Designing a minibinder against a Roadblock/LAMTOR2 domain-containing protein

Target sequence: MSGIEDTETPLPRRTARGTGTLPPPRPLPPSLAGSTSLPYPAIGHELSELRLQIPGVHGCVLGGVDGLLITHNLQTDVDPSDLAALAATTYGLGRQVGLRLGQGDFQQSTVRNASGYLSVYAVSSQALLAVVGEDSINVARLHLHAPPVARRLEALLEQAVHGS

Starting binder: MTREERREMLELALLIILGAIPHQARLVARFRRMLAEVEGLGGDTERQIRSSLRLLERALREYKRIERAIRRALREVAA

In silico complex, binder last:
């Protein structure tokens, strides 16, 4: 072929990171975040139930134990991706407490701060529900209403895996 | 609290923090890989990953600081 040495057209564009991956689609990591098969409208409905039923809830985040945001309905300045990451951090410590005390799997952890409230509930072995609210939130209502929502969220996530 | 009770409590706290550190390190590593794949593209995705990575890195440093403080306290109880 003519000009093979000169047809070393500009080298294929390489990222500064040295990957040889030109534009082919890149498989996403196995994660619930970004999945196109999840029933997002039904998930959003469940998150809305918590925000509407419990005064003082600013909103909710559904995230993975891998720290990645699945979806949310926050109505505050807090970045939902940051909250998903912080929920995974909270889960990691809480899981160790349960392990070391022989108390079984993580179910929930709650942090009350001077001006805010964060509660993290297990949804599944891979997913977490984080509820953000005011420091004056009615904790008894939260703990009454959030576990049933977490169970329904688990069912929706399981349905997507099997019923897609 | 007795010296023995204090030592036992510190040892439990050490085990808990040492168990939490690997998971936190994995979160950091995952977000670093994600950032490397999108770096330079700009937009909300890169910004969100950078923000979350900073938070996760701070938490990892704090866990390691807590580990060091517990180990120092254990040395003081042993003295």
């Amino acid at each position: 072929m003519s000009g093979i040495e000169d047809t070393e057209t500009p080298l294929p564009r390489r990222t500064a990171r040295g990957t040889g991956t030109l534009p082919p689609p890149r498989p996403l990591p196995p994660s619930l975040a970004g999945s196109t098969s999840l029933p997002y409208p039904a998930i959003g409905h469940e998150l809305s139930e918590l925000r509407l039923q419990i005064p003082g809830v600013h909103g909710c985040v559904l995230g993975g134990v891998d720290g990645l945001l699945i979806t949310h309905n926050l109505q505050t300045d807090v970045d939902p991706s940051d909250l998903a990451a912080l929920a995974a951090t909270t889960y990691g410590l809480g899981r160790q407490v349960g392990l070391r005390l022989g108390q079984g799997d993580f179910q929930q952890s709650t942090v009350r701060n001077a001006s805010g409230y964060l509660s993290v509930y297990a949804v599944s072995s891979q997913a977490l529900l984080a509820v953000v609210g005011e420091d004056s939130i009615n904790v008894a209502r939260l703990h009454l209403h959030a576990p049933p929502v977490a169970r329904r969220l688990e069912a929706l996530l399981e349905q997507a895996v099997h019923g897609s | 609290m007795t010296r023995e009770e204090r030592r036992e409590m510190l040892e439990l706290a050490l085990l808990i923090i040492l168990g939490a550190i690997p998971h936190q390190a994995r979160l950091v590593a995952r977000f670093r890989r994600m950032l490397a794949e999108v770096e330079g593209l700009g937009g909300d995705t890169e910004r969100q990953i950078r923000s979350s990575l900073r938070l996760l890195e701070r938490a990892l440093r704090e866990y390691k600081r807590i580990e060091r403080a517990i180990r120092r306290a254990l040395r003081e109880v042993a003295a």

All structures here are computed, and every binding outcome is a prediction drawn from them rather than a measurement.

Mutant 1. Does binding go up, down or stay flat with binder mutations L to W at position 15, A to I at 36, E to Y at 39 and L to T at 55? Prediction: Down. In the first helix, W15 still touches target R100 and adds a backbone hydrogen bond to it. In the second, the shorter T55 keeps target L86 but loses D82, a possible cost. Positions 36 and 39 make no lasting contact. The start remains the working design.

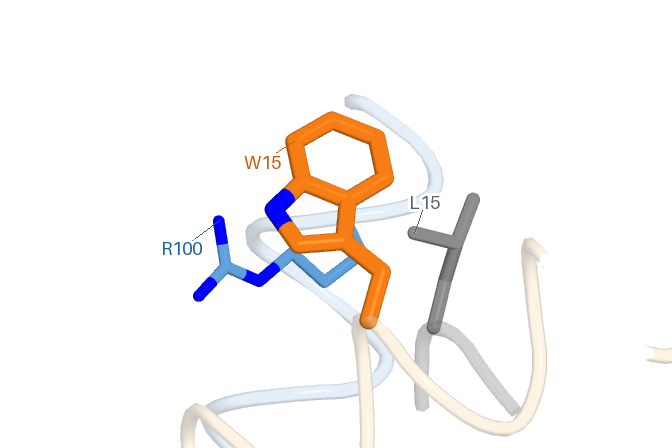
L to W at position 15 beside target R100, with the old side chain gray, the new one orange and target residues blue. Dashes in these pictures mark polar contacts in a single prediction; the text counts only contacts that most of the models share.

Mutant 2. Would one expect I to K at position 16 and L to I at 27 to weaken binding? Prediction: Yes, greatly, and no reliable complex emerges. Binder I16 had rested against target V97 and R100, and L27 against target D66 and A88. Lysine brings positive charge toward an arginine, while isoleucine branches closer to the helix backbone than leucine. Either could be responsible.

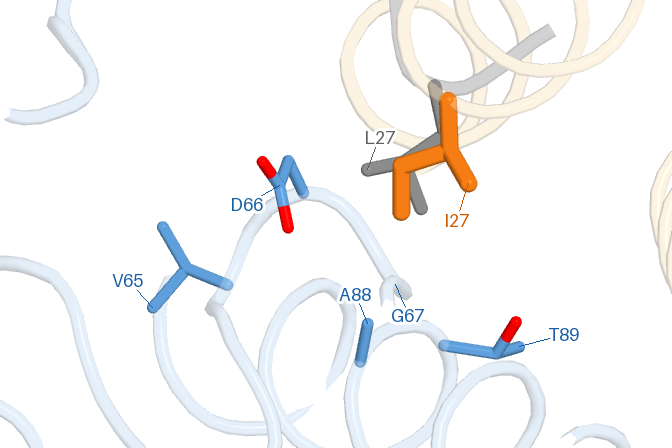
L to I at position 27, with target D66 and A88.

Mutant 3. What is the verdict on G to S at position 19, Q to H at 24, L to Q at 27 and S to E at 51? Prediction: Very unfavourable, with no dependable binding arrangement. Binder G19 had only grazed target Q96, but Q24 and S51 had hydrogen-bonded to target T89 and D82, respectively. Glutamate may repel D82, and glutamine makes the contact at 27 polar.

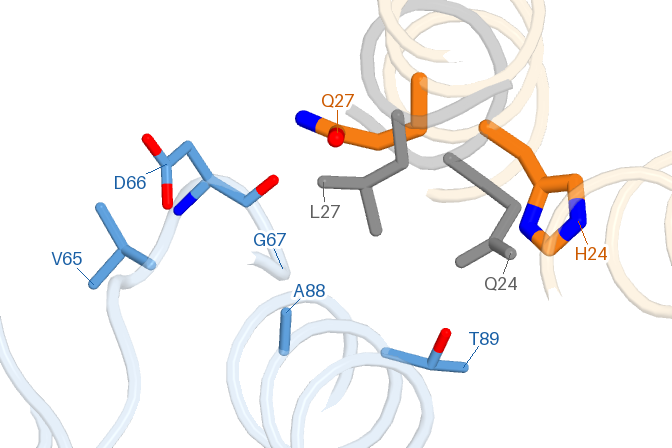
L to Q at position 27 and Q to H at 24, overlaid on the earlier pose, with target D66, A88 and T89.

Mutant 4. Which way does binding move with L to Q at position 12 and H to D at 23? Prediction: Down, and the binder's placement is uncertain. Binder L12 had brushed target R100 and L101. Binder H23 had lain against target G92 and hydrogen-bonded to the V65 backbone, so exchanging its ring for a short acid plausibly costs more.

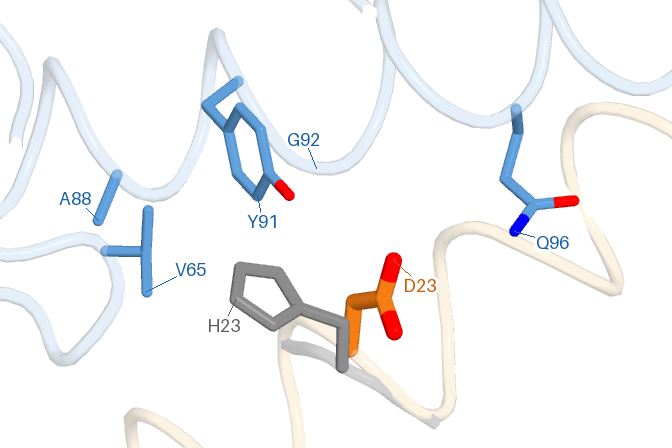
H to D at position 23, overlaid on the earlier pose, with target V65 and G92.

Mutant 5. Should binding suffer from G to W at position 19, F to P at 31, E to G at 37 and Y to F at 63? Prediction: Yes, severely, with no credible docking. Proline tends to break helices and replaces a binder ring that met target G67 and L68. Tryptophan may crowd target Q96. Binder E37 had no lasting contact, and Y63 only skimmed target T89 and L93.

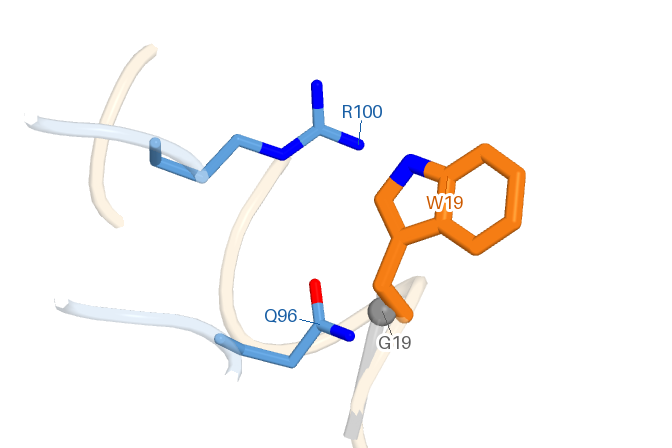
G to W at position 19, overlaid on the earlier pose, with target Q96 and R100.

Mutant 6. How should one judge L to Y at position 55 and Y to G at 63? Prediction: Unfavourable; binding falls. Binder Y55 retains target D82 but loses the hydrophobic L86, G63 gives up a faint contact, and the binder shifts. Glycine may also loosen the second helix.

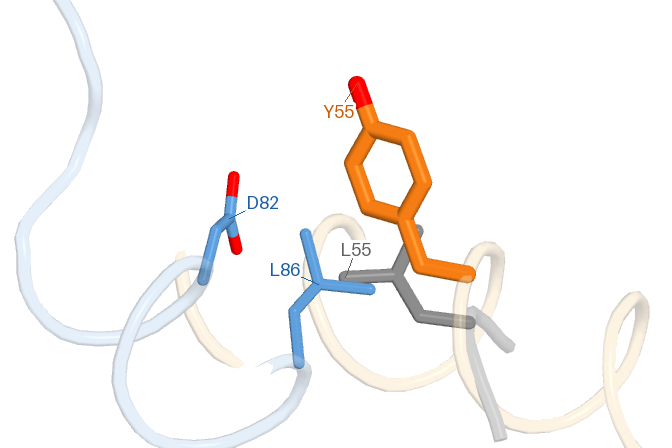
L to Y at position 55, with target D82 and L86.

Mutant 7. Is binding up, down or flat with L to I at position 15, I to L at 16, F to W at 31 and E to Q at 39? Prediction: Far down, with no trustworthy complex. Binder 15 and 16 had met target R100, 16 also V97, and 31 G67 and L68, while 39 sits in a loop without steady contact. The contacting residues stay hydrophobic, which suggests that shape matters.

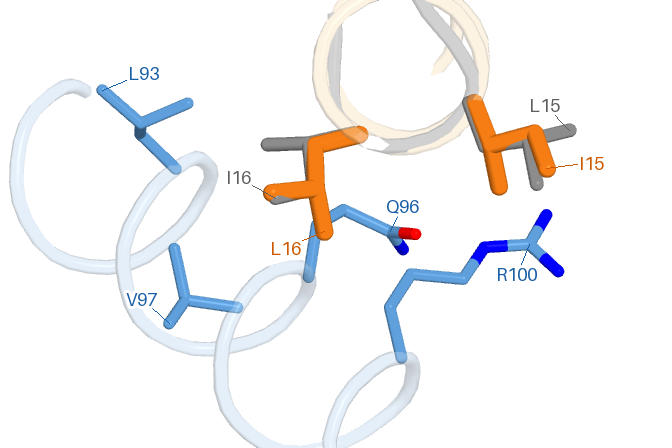
I to L at position 16 and L to I at 15, overlaid on the earlier pose, with target V97 and R100.

Mutant 8. Would one anticipate weaker binding from R to Q at position 26 and F to H at 31? Prediction: No, better binding. Binder 26, previously unengaged, now meets a target loop at P25 and L28 and hydrogen-bonds to the backbone of target R26. Binder H31 keeps target L68 and hydrogen-bonds to the G67 backbone, which phenylalanine's ring cannot do.

As the binder shifts, its P22 reaches target P25 and its R30 reaches target L28 and P29, though its S52 loses some hydrogen bonding to target S81 and D82. The new loop contacts seem to outweigh that loss. This becomes the working design.

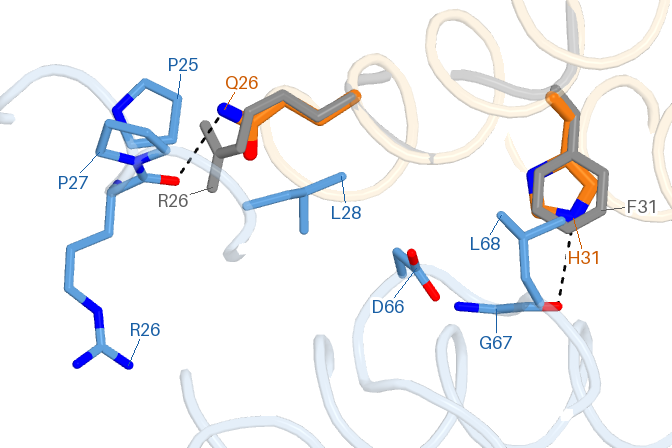
F to H at position 31 and R to Q at 26, with the old binder overlaid on the new pose near target P25, R26, L28, G67 and L68.

Mutant 9. What verdict suits L to A at position 15 and H to W at 23? Prediction: Favourable; binding rises. Binder A15 still touches target R100. At 23, histidine had been left with only target G92; tryptophan also reaches L28, V65 and Y91 and hydrogen-bonds to the A88 backbone. Binder Q26 gains a hydrogen bond to the target L28 backbone, while binder A20 and L55 lose target L93 and L86. The larger ring probably fills the space beside the glycine better. Both mutations join the working design.

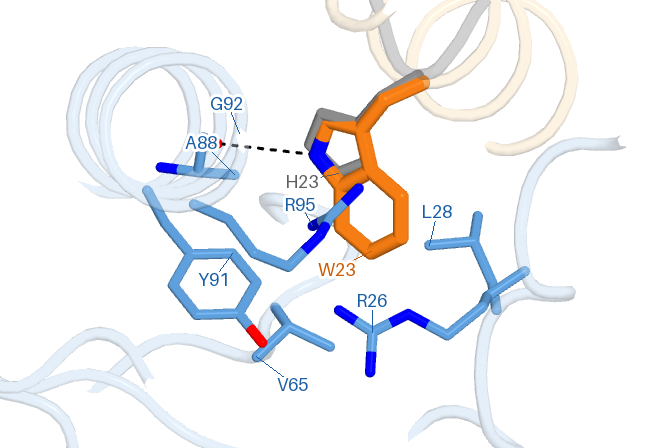
H to W at position 23, with target L28, V65, A88, Y91 and G92.

Mutant 10. Does binding rise, fall or hold with S to R at position 51 and L to M at 55? Prediction: It falls. Binder R51 trades a hydrogen bond to target D82 for salt bridges with D79 and D82, and M55 regains target L86. However, binder H31 and S52 lose hydrogen bonds to target G67 and D82. Attractive local contacts may come at the expense of the overall fit.

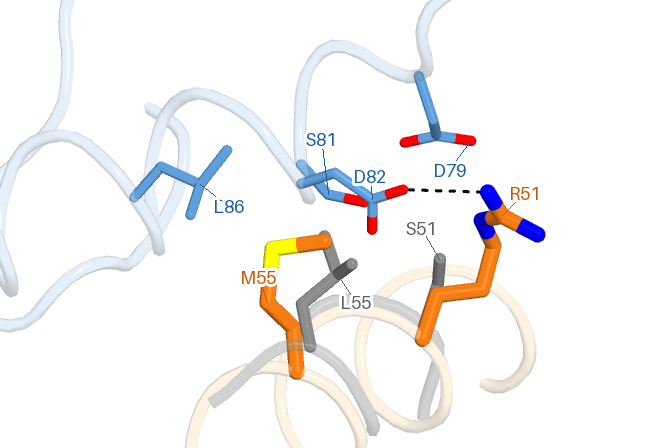
S to R at position 51 and L to M at 55, with target D79, D82 and L86.

Mutant 11. Would H to L at position 31 and Q to Y at 48 bind less well than the working design? Prediction: Yes, much less well. Binder L31 keeps target L68 but cannot reproduce histidine's hydrogen bonds to the D66 and G67 backbone, a likely cost. Binder 48 switches from target S81 to D79. Among other changes, binder W23 loses its bond to target A88, while S52 regains one to target S81.

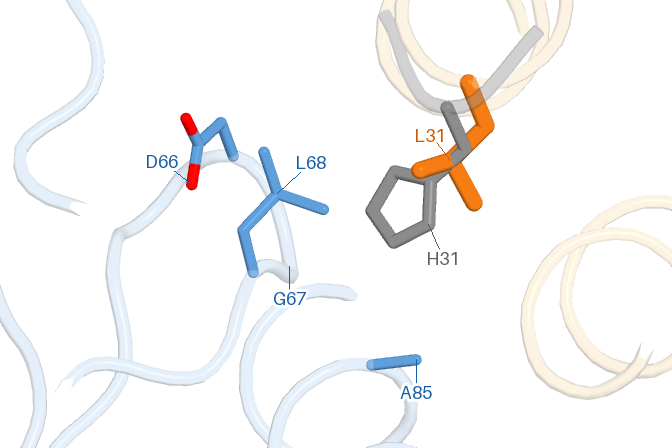
H to L at position 31, with target D66, G67 and L68.

Mutant 12. What is the verdict on Q to F at position 26, L to H at 27, L to N at 55 and Y to M at 63? Prediction: Strongly unfavourable, with no reliable placement. Binder F26 lacks the amide that bonded to the target loop. Polar residues replace the binder leucines that met target L28, D66 and A88 (position 27) and D82 (position 55), while 63 had only marginal contact. No single cause can be isolated.

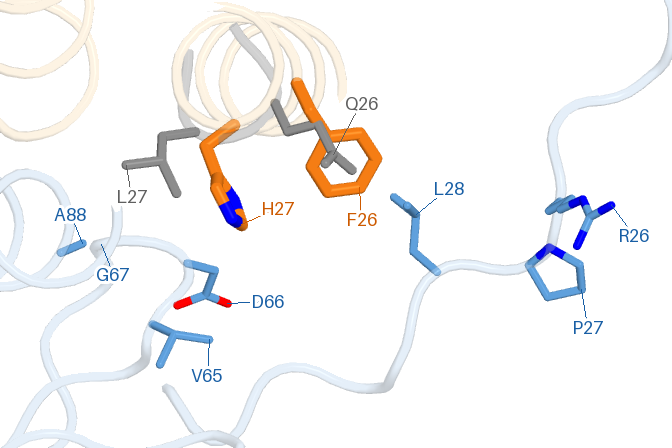
L to H at position 27 and Q to F at 26, with target R26, L28, D66 and A88.

Mutant 13. Where does binding go with D to Q at position 44, Q to S at 48, Y to F at 63 and I to V at 66? Prediction: Up. Binder S48 exchanges contact with target S81 for a hydrogen bond to D79. Binder Q44 just reaches that aspartate, and removing the acid at 44 may ease repulsion. Binder F63 settles against target T89, while 66 stays off the interface. All four enter the working design, sharing the credit.

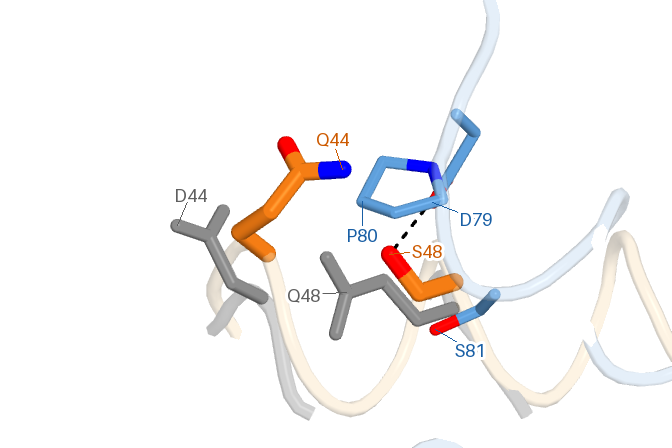
Q to S at position 48 and D to Q at 44, with target D79 and S81.

Mutant 14. Is weaker binding expected from W to Y at position 23, R to M at 30, S to D at 48 and R to W at 71? Prediction: Yes, far weaker. Binder Y23 keeps most of tryptophan's neighbours and hydrogen-bonds to the target V65 backbone. Binder M30 forfeits a salt bridge with target D66 and a hydrogen bond to the P29 backbone, and binder D48 puts negative charge beside target D79. Position 71 makes no lasting contact. The charge changes at 30 and 48 are plausible causes.

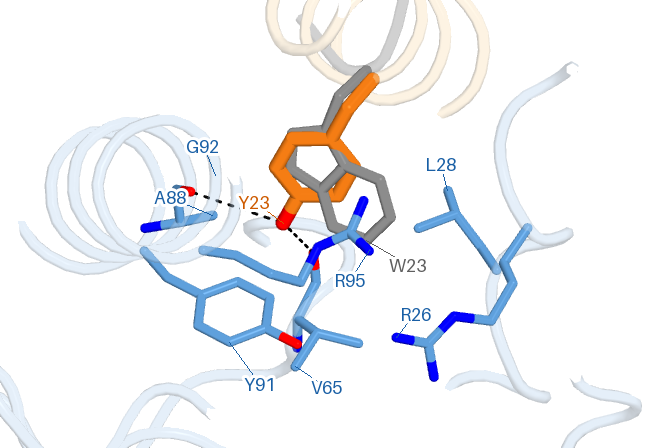
W to Y at position 23, with target L28, V65, Y91 and G92.

Mutant 15. How do M to L at position 34 and K to Q at 64 rate? Prediction: Neutral; binding is about flat. Either hydrophobic side chain at binder 34 meets target L68, and 64 stays off the interface. Binder A20 regains target L93 without evident benefit. The working design is unchanged.

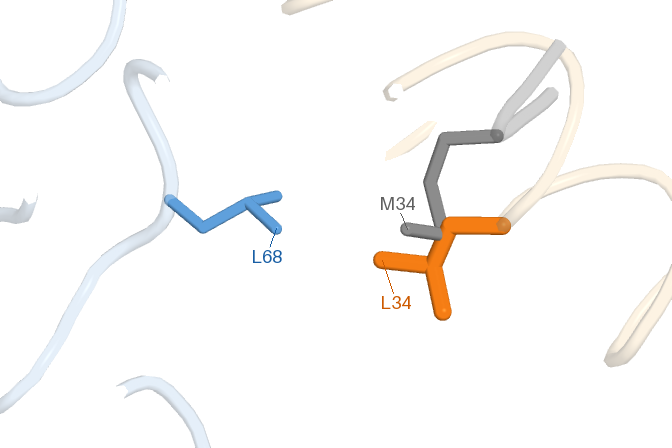
M to L at position 34, with target L68.

Mutant 16. Is binding up, down or flat with T to R at position 45 and I to T at 49? Prediction: Essentially flat. Neither second-helix position touches the target steadily before or after, which probably explains the indifference. Neither mutation is kept.

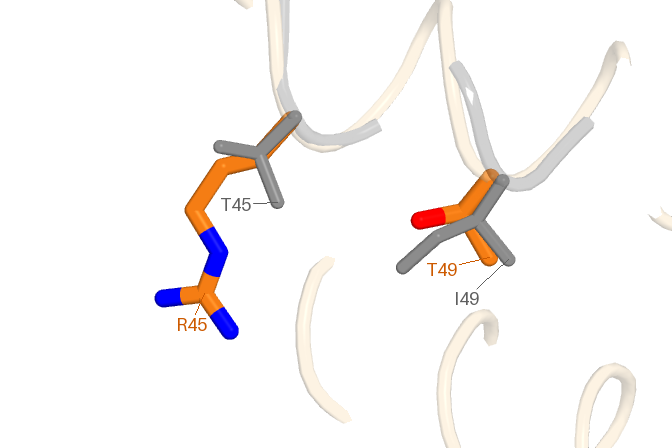
T to R at position 45 and I to T at 49, with no target residue close enough to draw.

The best design is mutant 13, which includes the mutations of mutants 8 and 9 and is predicted to bind far better than the start.

Final binder: MTREERREMLELALAIILGAIPWQAQLVARHRRMLAEVEGLGGQTERSIRSSLRLLERALREFKRVERAIRRALREVAA

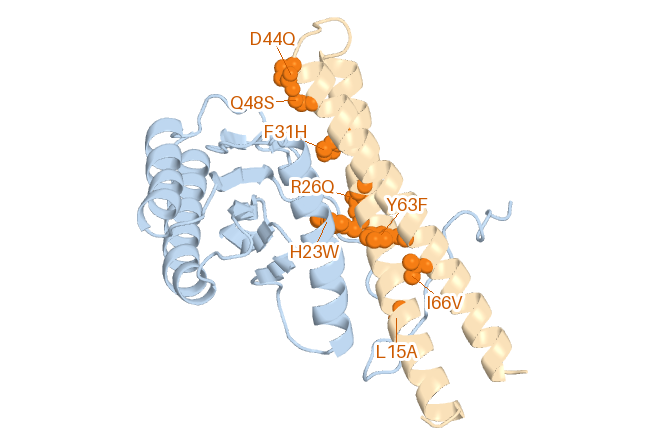
The final complex, with the target pale blue, the binder pale orange and side chains that differ from the start as orange spheres.

Along the binder's first helix, the predictions favour a large aromatic, W23, against target L28, V65, Y91 and G92, and hydrogen-bonding side chains nearby: Q24 for target T89, Q26 for the backbone of target R26 and L28, and H31 for that of D66 and G67. They also favour positive R30 beside target D66, and hydrophobic I16, L27 and M or L at 34 against target V97, A88 and L68, respectively. Alanine suffices at 15.

Along the second helix, they favour small polar serines at 48, 51 and 52 facing target D79 and D82, with hydrophobic L55, L56 and F63 against target D82, A85 and T89.

They argue against acids at binder 23, 48 or 51, proline within a helix, and replacing I16, L27 or L55, even with similar residues. Since every mutant combines mutations, these preferences are inferences rather than single-residue tests.